The target is UPF0122 protein DEW35_01085 from Oscillospiraceae bacterium.

Target sequence: MAEKNLLLGSLNDVYGEFLSDKQRRIVSAYYDEDLSLAEIAENENITRQAVLDLIKRASAKLNGLEKKYGYLDKFLSLKALSEKVKSGDKTALRKMLDIIDDI

Starting binder sequence: MNFASLTKTDRKVLAGFMRAALDVFFDAASAYVKRLPNAKEMLRIVEGHKSRAMGYQAKQAASTTNEEVERYVKLIMRELRQLVDIIMRQ

Computed backbone of the complex, before any changes:
Amino acid sequence: MAEKNLLLGSLNDVYGEFLSDKQRRIVSAYYDEDLSLAEIAENENITRQAVLDLIKRASAKLNGLEKKYGYLDKFLSLKALSEKVKSGDKTALRKMLDIIDDI
Amino acid sequence: MNFASLTKTDRKVLAGFMRAALDVFFDAASAYVKRLPNAKEMLRIVEGHKSRAMGYQAKQAASTTNEEVERYVKLIMRELRQLVDIIMRQ
Repeated sequence: MAEKNLLLGSLNDVYGEFLSDKQRRIVSAYYDEDLSLAEIAENENITRQAVLDLIKRASAKLNGLEKKYGYLDKFLSLKALSEKVKSGDKTALRKMLDIIDDI
Repeated sequence: MNFASLTKTDRKVLAGFMRAALDVFFDAASAYVKRLPNAKEMLRIVEGHKSRAMGYQAKQAASTTNEEVERYVKLIMRELRQLVDIIMRQ
């Protein structure tokens, strides 16, 4: 559950350079586009198990990076605060600044 | 953060985060100031800070030393703090 949430949004913007193009594409298809393993396997011309294994390995790598850095969690917090700013709460902008400054 | 101890991987991850964070930050700031009576003036101010911050972020991402990374991160943060202070007075 938490690992799926780590892949929501602009995952590739934060850690994308640590995944291959194929890994990024498949992870995005699964988590962002909600495609089934079977649909992804058909699109990529590999087995359903190969898709699942790739997602597990990519997720483990991203989880390891996130355990060390915490930048995806910060990024998701920034996105949530940005919606508050867009709705008129300018104090959320200072909270965004604080998150960015806490690197 | 202890910039002196950053590894090459640390610098790469930080650059990716900073770019993503700045995109979200300036998008939010622009959307907010568009609602103000003085939106034209405020959008001009936001775009100026954004242009400078994104320029520094590009230099941060290209940096090969921890001293360079630290310099450009501090310049980025100065731009953000200045803009936030301006918006809070609105």

All structures and outcomes here are computed by a structural model and remain unverified by experiment.

## Variant 1: L80I and V84D

In the binder's third helix, L80 touches target L97 and I100, and V84 touches target L93, R94 and L97. For binding, the changes are predicted to be inconsequential, so the starting binder remains the working design. I80 keeps leucine's partners, while D84 trades its hydrophobic neighbours for a salt bridge with R94, which may offset their loss.

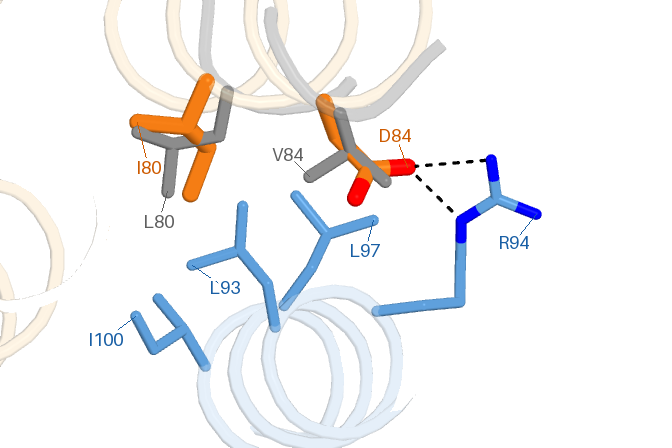
V84D and L80I near target L93, R94, L97 and I100, with old side chains gray, new ones orange and target residues blue. Only one of the repeated predictions is pictured each time, with dashes for its possible hydrogen bonds; some don't hold up in repeat predictions, and the text doesn't count them.

## Variant 2: K12L and R81L

Binder K12, in the first helix, lies against target E17 and F18; binder R81, in the third, meets target L97. The modelled interface is plausibly as stable as before. The leucines retain F18 and L97, suggesting that a hydrocarbon chain can substitute for these charged residues.

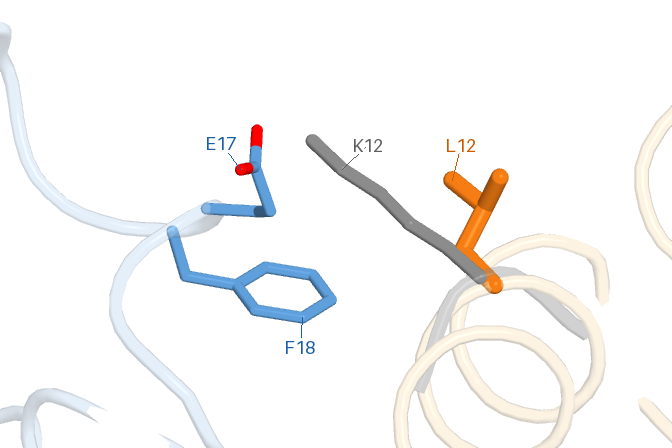
K12L beside target E17 and F18.

## Variant 3: M1V and A28I

The binder's terminal M1 touches target I103, and its first-helix A28 faces target S82, V85 and M96. The changes are expected to leave the complex about as strong. V1 keeps I103 and the larger I28 adds target K86, but binder D27 loses its salt bridge to that lysine, perhaps cancelling any gain.

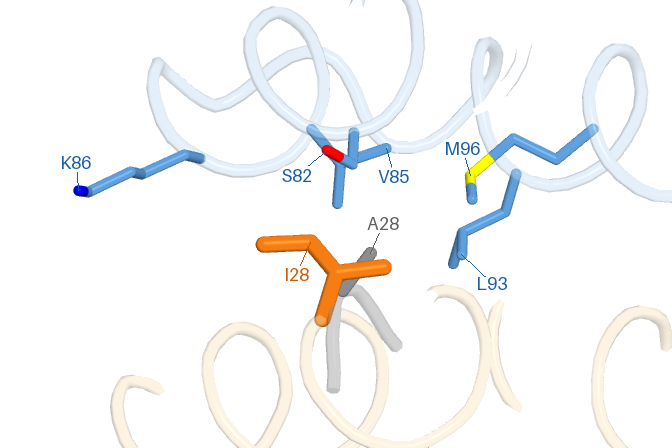
A28I among target S82, V85, K86, L93 and M96.

## Variant 4: D27S and L80A

Binder D27 pairs with target K86, and binder L80 rests against target L97 and I100. The changes make for an essentially unchanged binder in the prediction. Both shorter side chains hardly reach the target, so neither original contact appears indispensable.

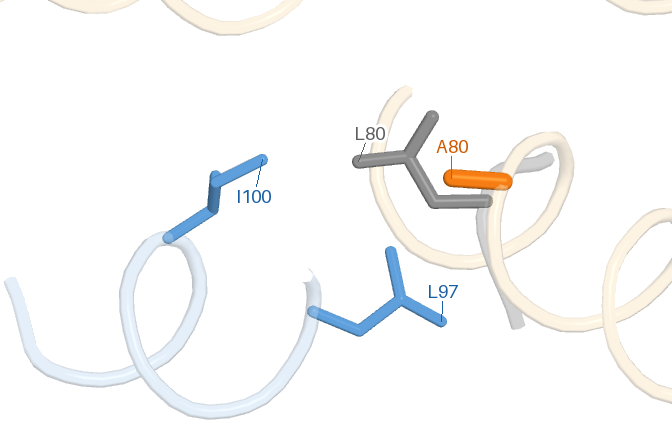
L80A opposite target L97 and I100.

## Variant 5: F25M and A31G

In the binder's first helix, F25 meets target L93, M96 and I100, and A31 touches target K86. The computed effect on binding is negligible. Flexible methionine covers the same hydrophobic patch and adds L97, probably making up for the ring, while G31 only grazes K86.

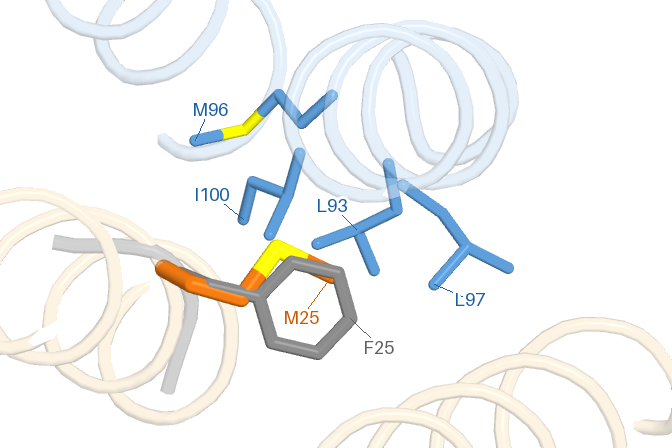
F25M against target L93, M96, L97 and I100.

## Variant 6: K12S and M77I

Binder K12 contacts target E17 and F18, and third-helix M77 contacts target I100 and D101. The predicted interface is about as stable as before. S12 retains only F18, again suggesting that the lysine's charge matters little here, and I77 preserves methionine's contacts.

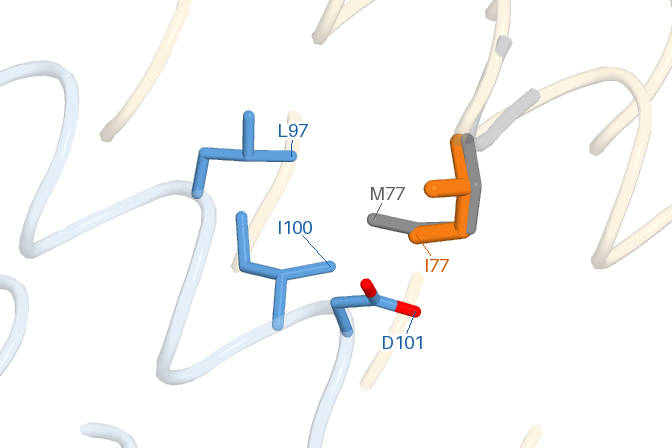
M77I near target L97, I100 and D101.

## Variant 7: F25L and R81W

Binder F25 sits against target L93, M96 and I100, and binder R81 against target L97. These changes are expected to neither strengthen nor weaken the complex. L25 touches M96 and L97, while W81 spans target R94 and L97. This surface seems to accept several hydrophobic shapes.

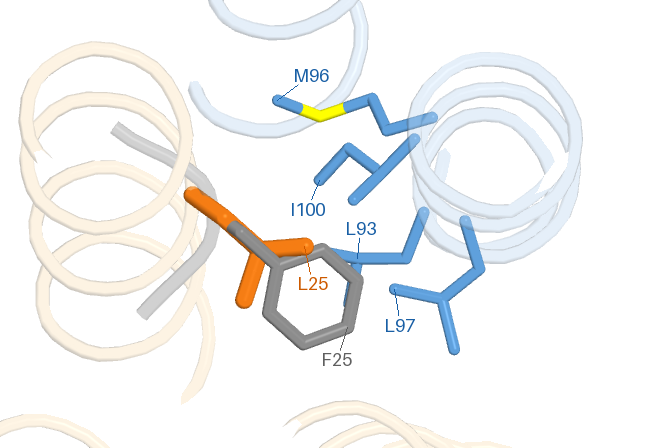
F25L facing target L93, M96, L97 and I100.

## Variant 8: F17Y and T64F

Binder F17, in the first helix, nestles among target Y71, K74, F75, L78 and I103; binder T64, in a loop, has no lasting target contact. Together the changes make for a better predicted binder, which becomes the working design.

Y17 keeps the ring's partners and adds target V14. Binder R19 and I87 gain hydrogen bonds involving the backbone, to target D13 and K90 respectively. F64 stays off the interface. Tyrosine may seat the helix better, but the credit cannot be assigned to either change alone.

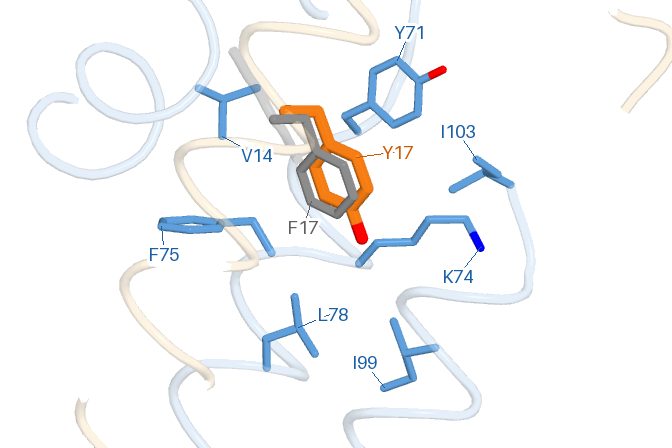
F17Y among target V14, Y71, K74, F75, L78, I99 and I103.

## Variant 9: Y17F and R81K

Binder Y17 occupies the site around target Y71 and F75 and reaches V14, while binder R81 touches target L97. For binding, the pair is predicted to be harmful and is dropped. K81 keeps L97, but F17 loses V14, and the I87 hydrogen bond disappears. This fits a role for the tyrosine hydroxyl without isolating it.

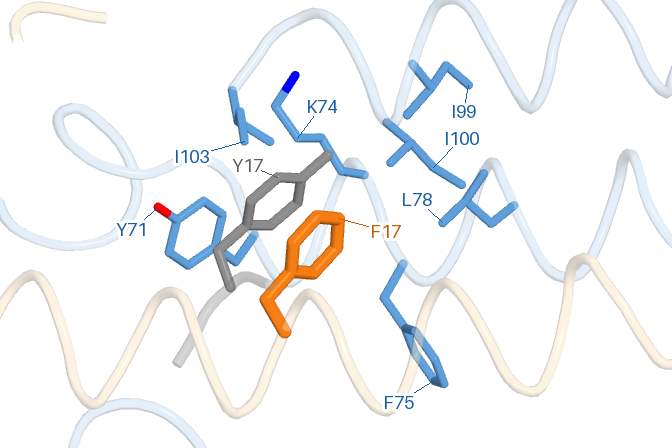
Y17F with target Y71, K74, F75, L78, I99, I100 and I103.

## Variant 10: R35Q and R81H

Binder R35, in the first helix, hydrogen-bonds to the backbone of target K86; binder R81 meets target L97. The modelled interface is plausibly less stable. Both contacts survive, and H81 adds a hydrogen bond to target D101. However, binder Y17, M18 and R19 lose target V14, I100 and D13 respectively, so a shift of the first helix may be responsible.

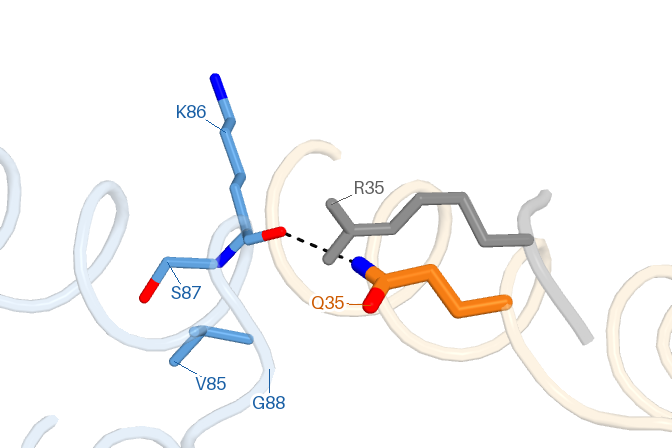
R35Q near target V85, K86, S87 and G88.

## Variant 11: F64K and R81K

The binder's loop residue F64 has no consistent target partner, and its R81 lies against target L97. The changes are expected to weaken the complex. K64 is also off the interface, K81 scarcely reaches L97, and the contacts gained in variant 8 vanish. An indirect role for F64 is possible, but its effect cannot be separated from that of R81K.

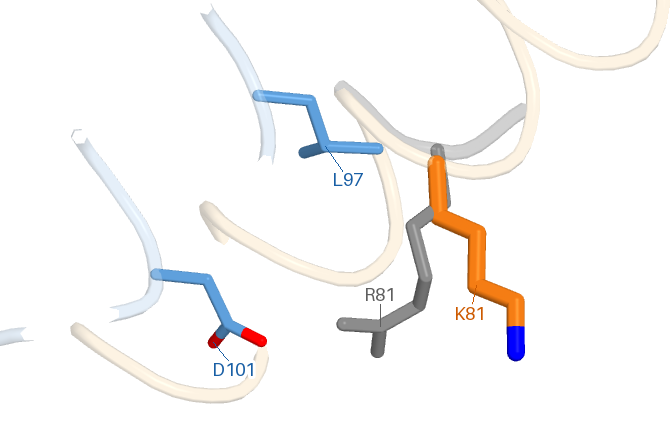
R81K beside target L97 and D101.

## Variant 12: M18F and V73K

Binder M18, in the first helix, touches target I100, while third-helix V73 only brushes target I103. The predicted binder is neither better nor worse, and the working design stands. The new phenylalanine adds I103, and K73 forms a salt bridge with target D101. Contacts lost by binder T9, K12 and Y17 may balance these gains.

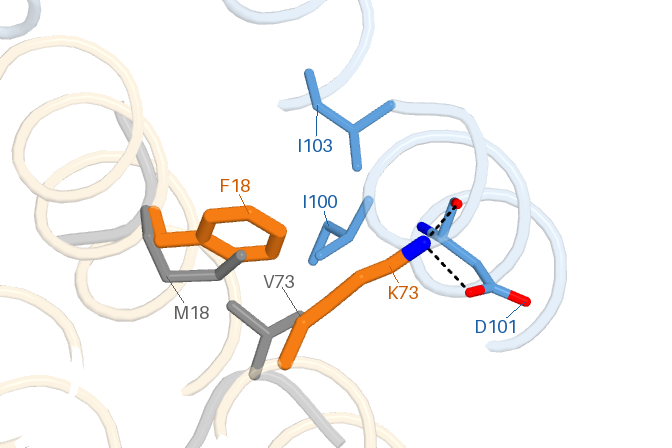
V73K and M18F near target I100, D101 and I103.

## Variant 13: S63A and R71K

Neither the binder's loop residue S63 nor its third-helix R71 makes steady contact with the target. The computed effect on binding is harmful. The replacements also stay clear of the target, yet the contacts gained in variant 8 disappear. Nothing at the changed positions explains this.

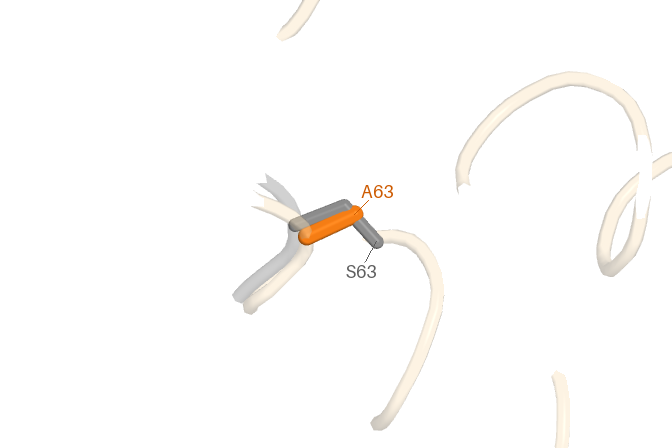
S63A, with no target residue close enough to be drawn.

## Variant 14: A20F and L80I

Binder A20, in the first helix, faces target F75, and binder L80 meets target L97 and I100. The predicted interface is less stable. Both replacements keep those partners, but binder Y17, M18 and R19 each lose a contact. Since L80I was tolerated in variant 1, crowding by F20 is the likelier cause, though unproven.

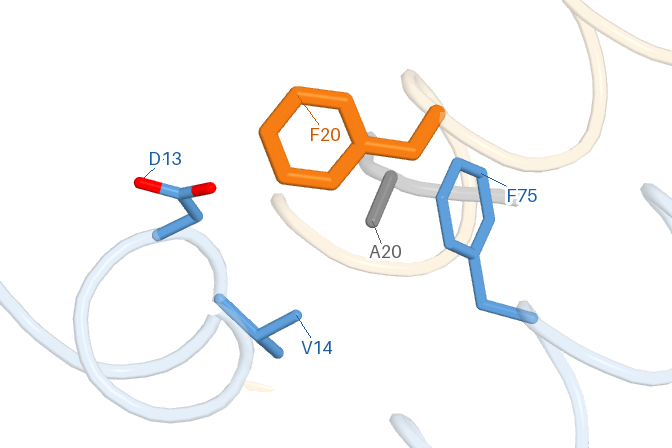
A20F near target D13, V14 and F75.

## Variant 15: D10E and R81K

Binder D10, early in the first helix, hydrogen-bonds to target Y69, and binder R81 touches target L97. The changes are expected to strengthen the complex, and both join Y17 and F64 in the working design.

The longer E10 keeps the hydrogen bond, lies against target F18 and Y69, and forms a salt bridge with target K68. K81 retains L97 and pairs with target D101. Because R81K also appears in two variants predicted to be weaker, glutamate's reach is the more plausible driver, although it is not tested alone. Binder Y17 loses target V14 here too, so that contact is apparently not essential.

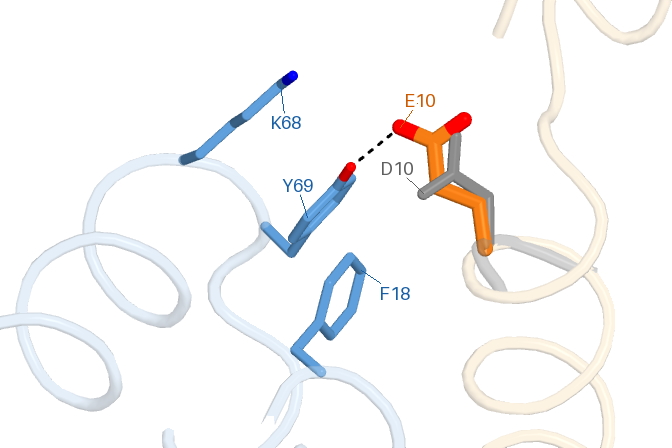
D10E with target F18, K68 and Y69, with the old binder laid onto the new pose.

## Variant 16: M1L and D85N

Binder M1 touches target I103 and shares a backbone hydrogen bond with it; third-helix D85 forms a salt bridge with target R94. The changes make for an unchanged predicted binder. L1 preserves both interactions, while neutral N85 drifts almost out of contact, suggesting that this salt bridge contributes little.

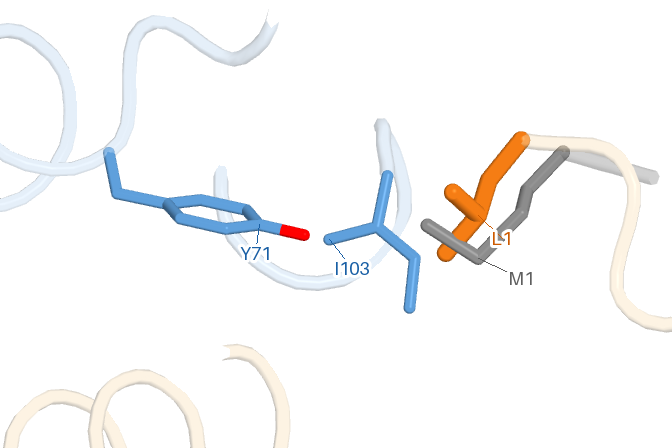
M1L near target Y71 and I103.

## Variant 17: Y32G and M77S

Binder Y32, in the first helix, covers target V85, G88 and K90, and binder M77 meets target I100 and D101. For binding, the changes are predicted to be inconsequential. G32 gives up nearly all contact, but S77 hydrogen-bonds to D101, and binder R35 and V73 settle against target G88 and I103, possibly compensating.

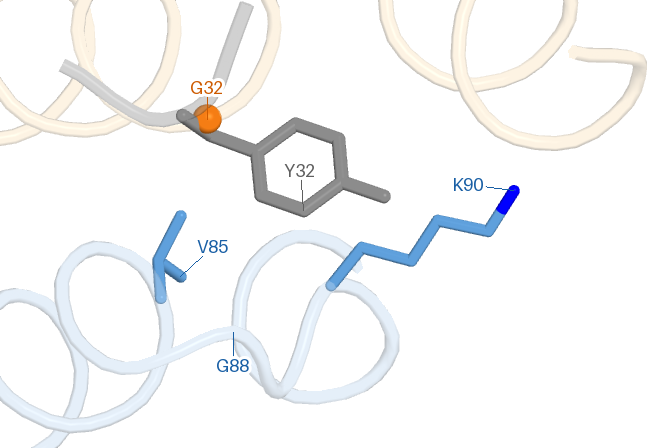
Y32G opposite target V85, G88 and K90.

## Variant 18: D27E and A31T

Binder D27 forms a salt bridge with target K86, which binder A31 also touches. The modelled interface is plausibly as stable as before. E27 keeps the bridge, and both new side chains lie against K86. Extra length probably offers little when the charges already meet.

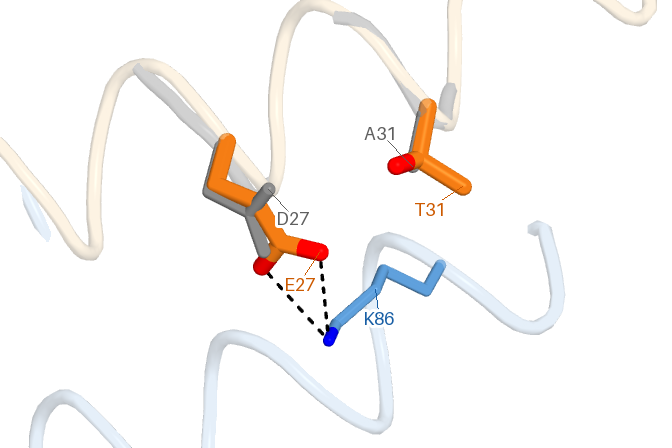
D27E and A31T beside target K86.

## What the target asks of a binder

The best design is variant 15, carrying D10E, F17Y, T64F and R81K. It is predicted to bind far better than the starting binder, with a confidently modelled interface.

Final binder sequence: MNFASLTKTERKVLAGYMRAALDVFFDAASAYVKRLPNAKEMLRIVEGHKSRAMGYQAKQAASFTNEEVERYVKLIMRELKQLVDIIMRQ

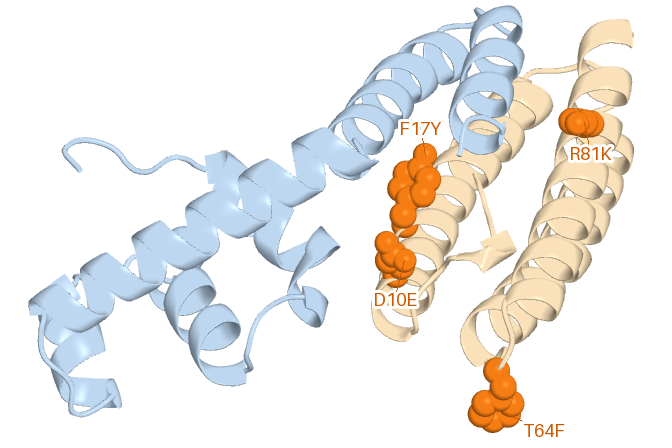
The final complex, with the target pale blue, the binder pale orange and side chains that differ from the start as orange spheres.

The predictions favor a hydrophobic face built from the binder's first and third helices. Binder V13, Y17 and V24 cover the region around target Y71 and F75, while binder F25, L80 and V84 meet the strip of target L93, L97 and I100. Position 25 accepts phenylalanine, methionine or leucine, and position 80 tolerates even alanine.

The predicted gains come with tyrosine at binder position 17, paired with phenylalanine at 64, and with glutamate at 10, reaching target K68 and Y69, paired with lysine at 81 near target D101. The binder's salt bridges from 27 and 85 appear optional.

The predictions argue against a bulky ring at binder position 20 and against giving up Y17 or F64, though each warning rests on paired changes. They also advise caution with R35Q plus R81H and with S63A plus R71K: even conservative changes away from the interface can weaken the modelled complex.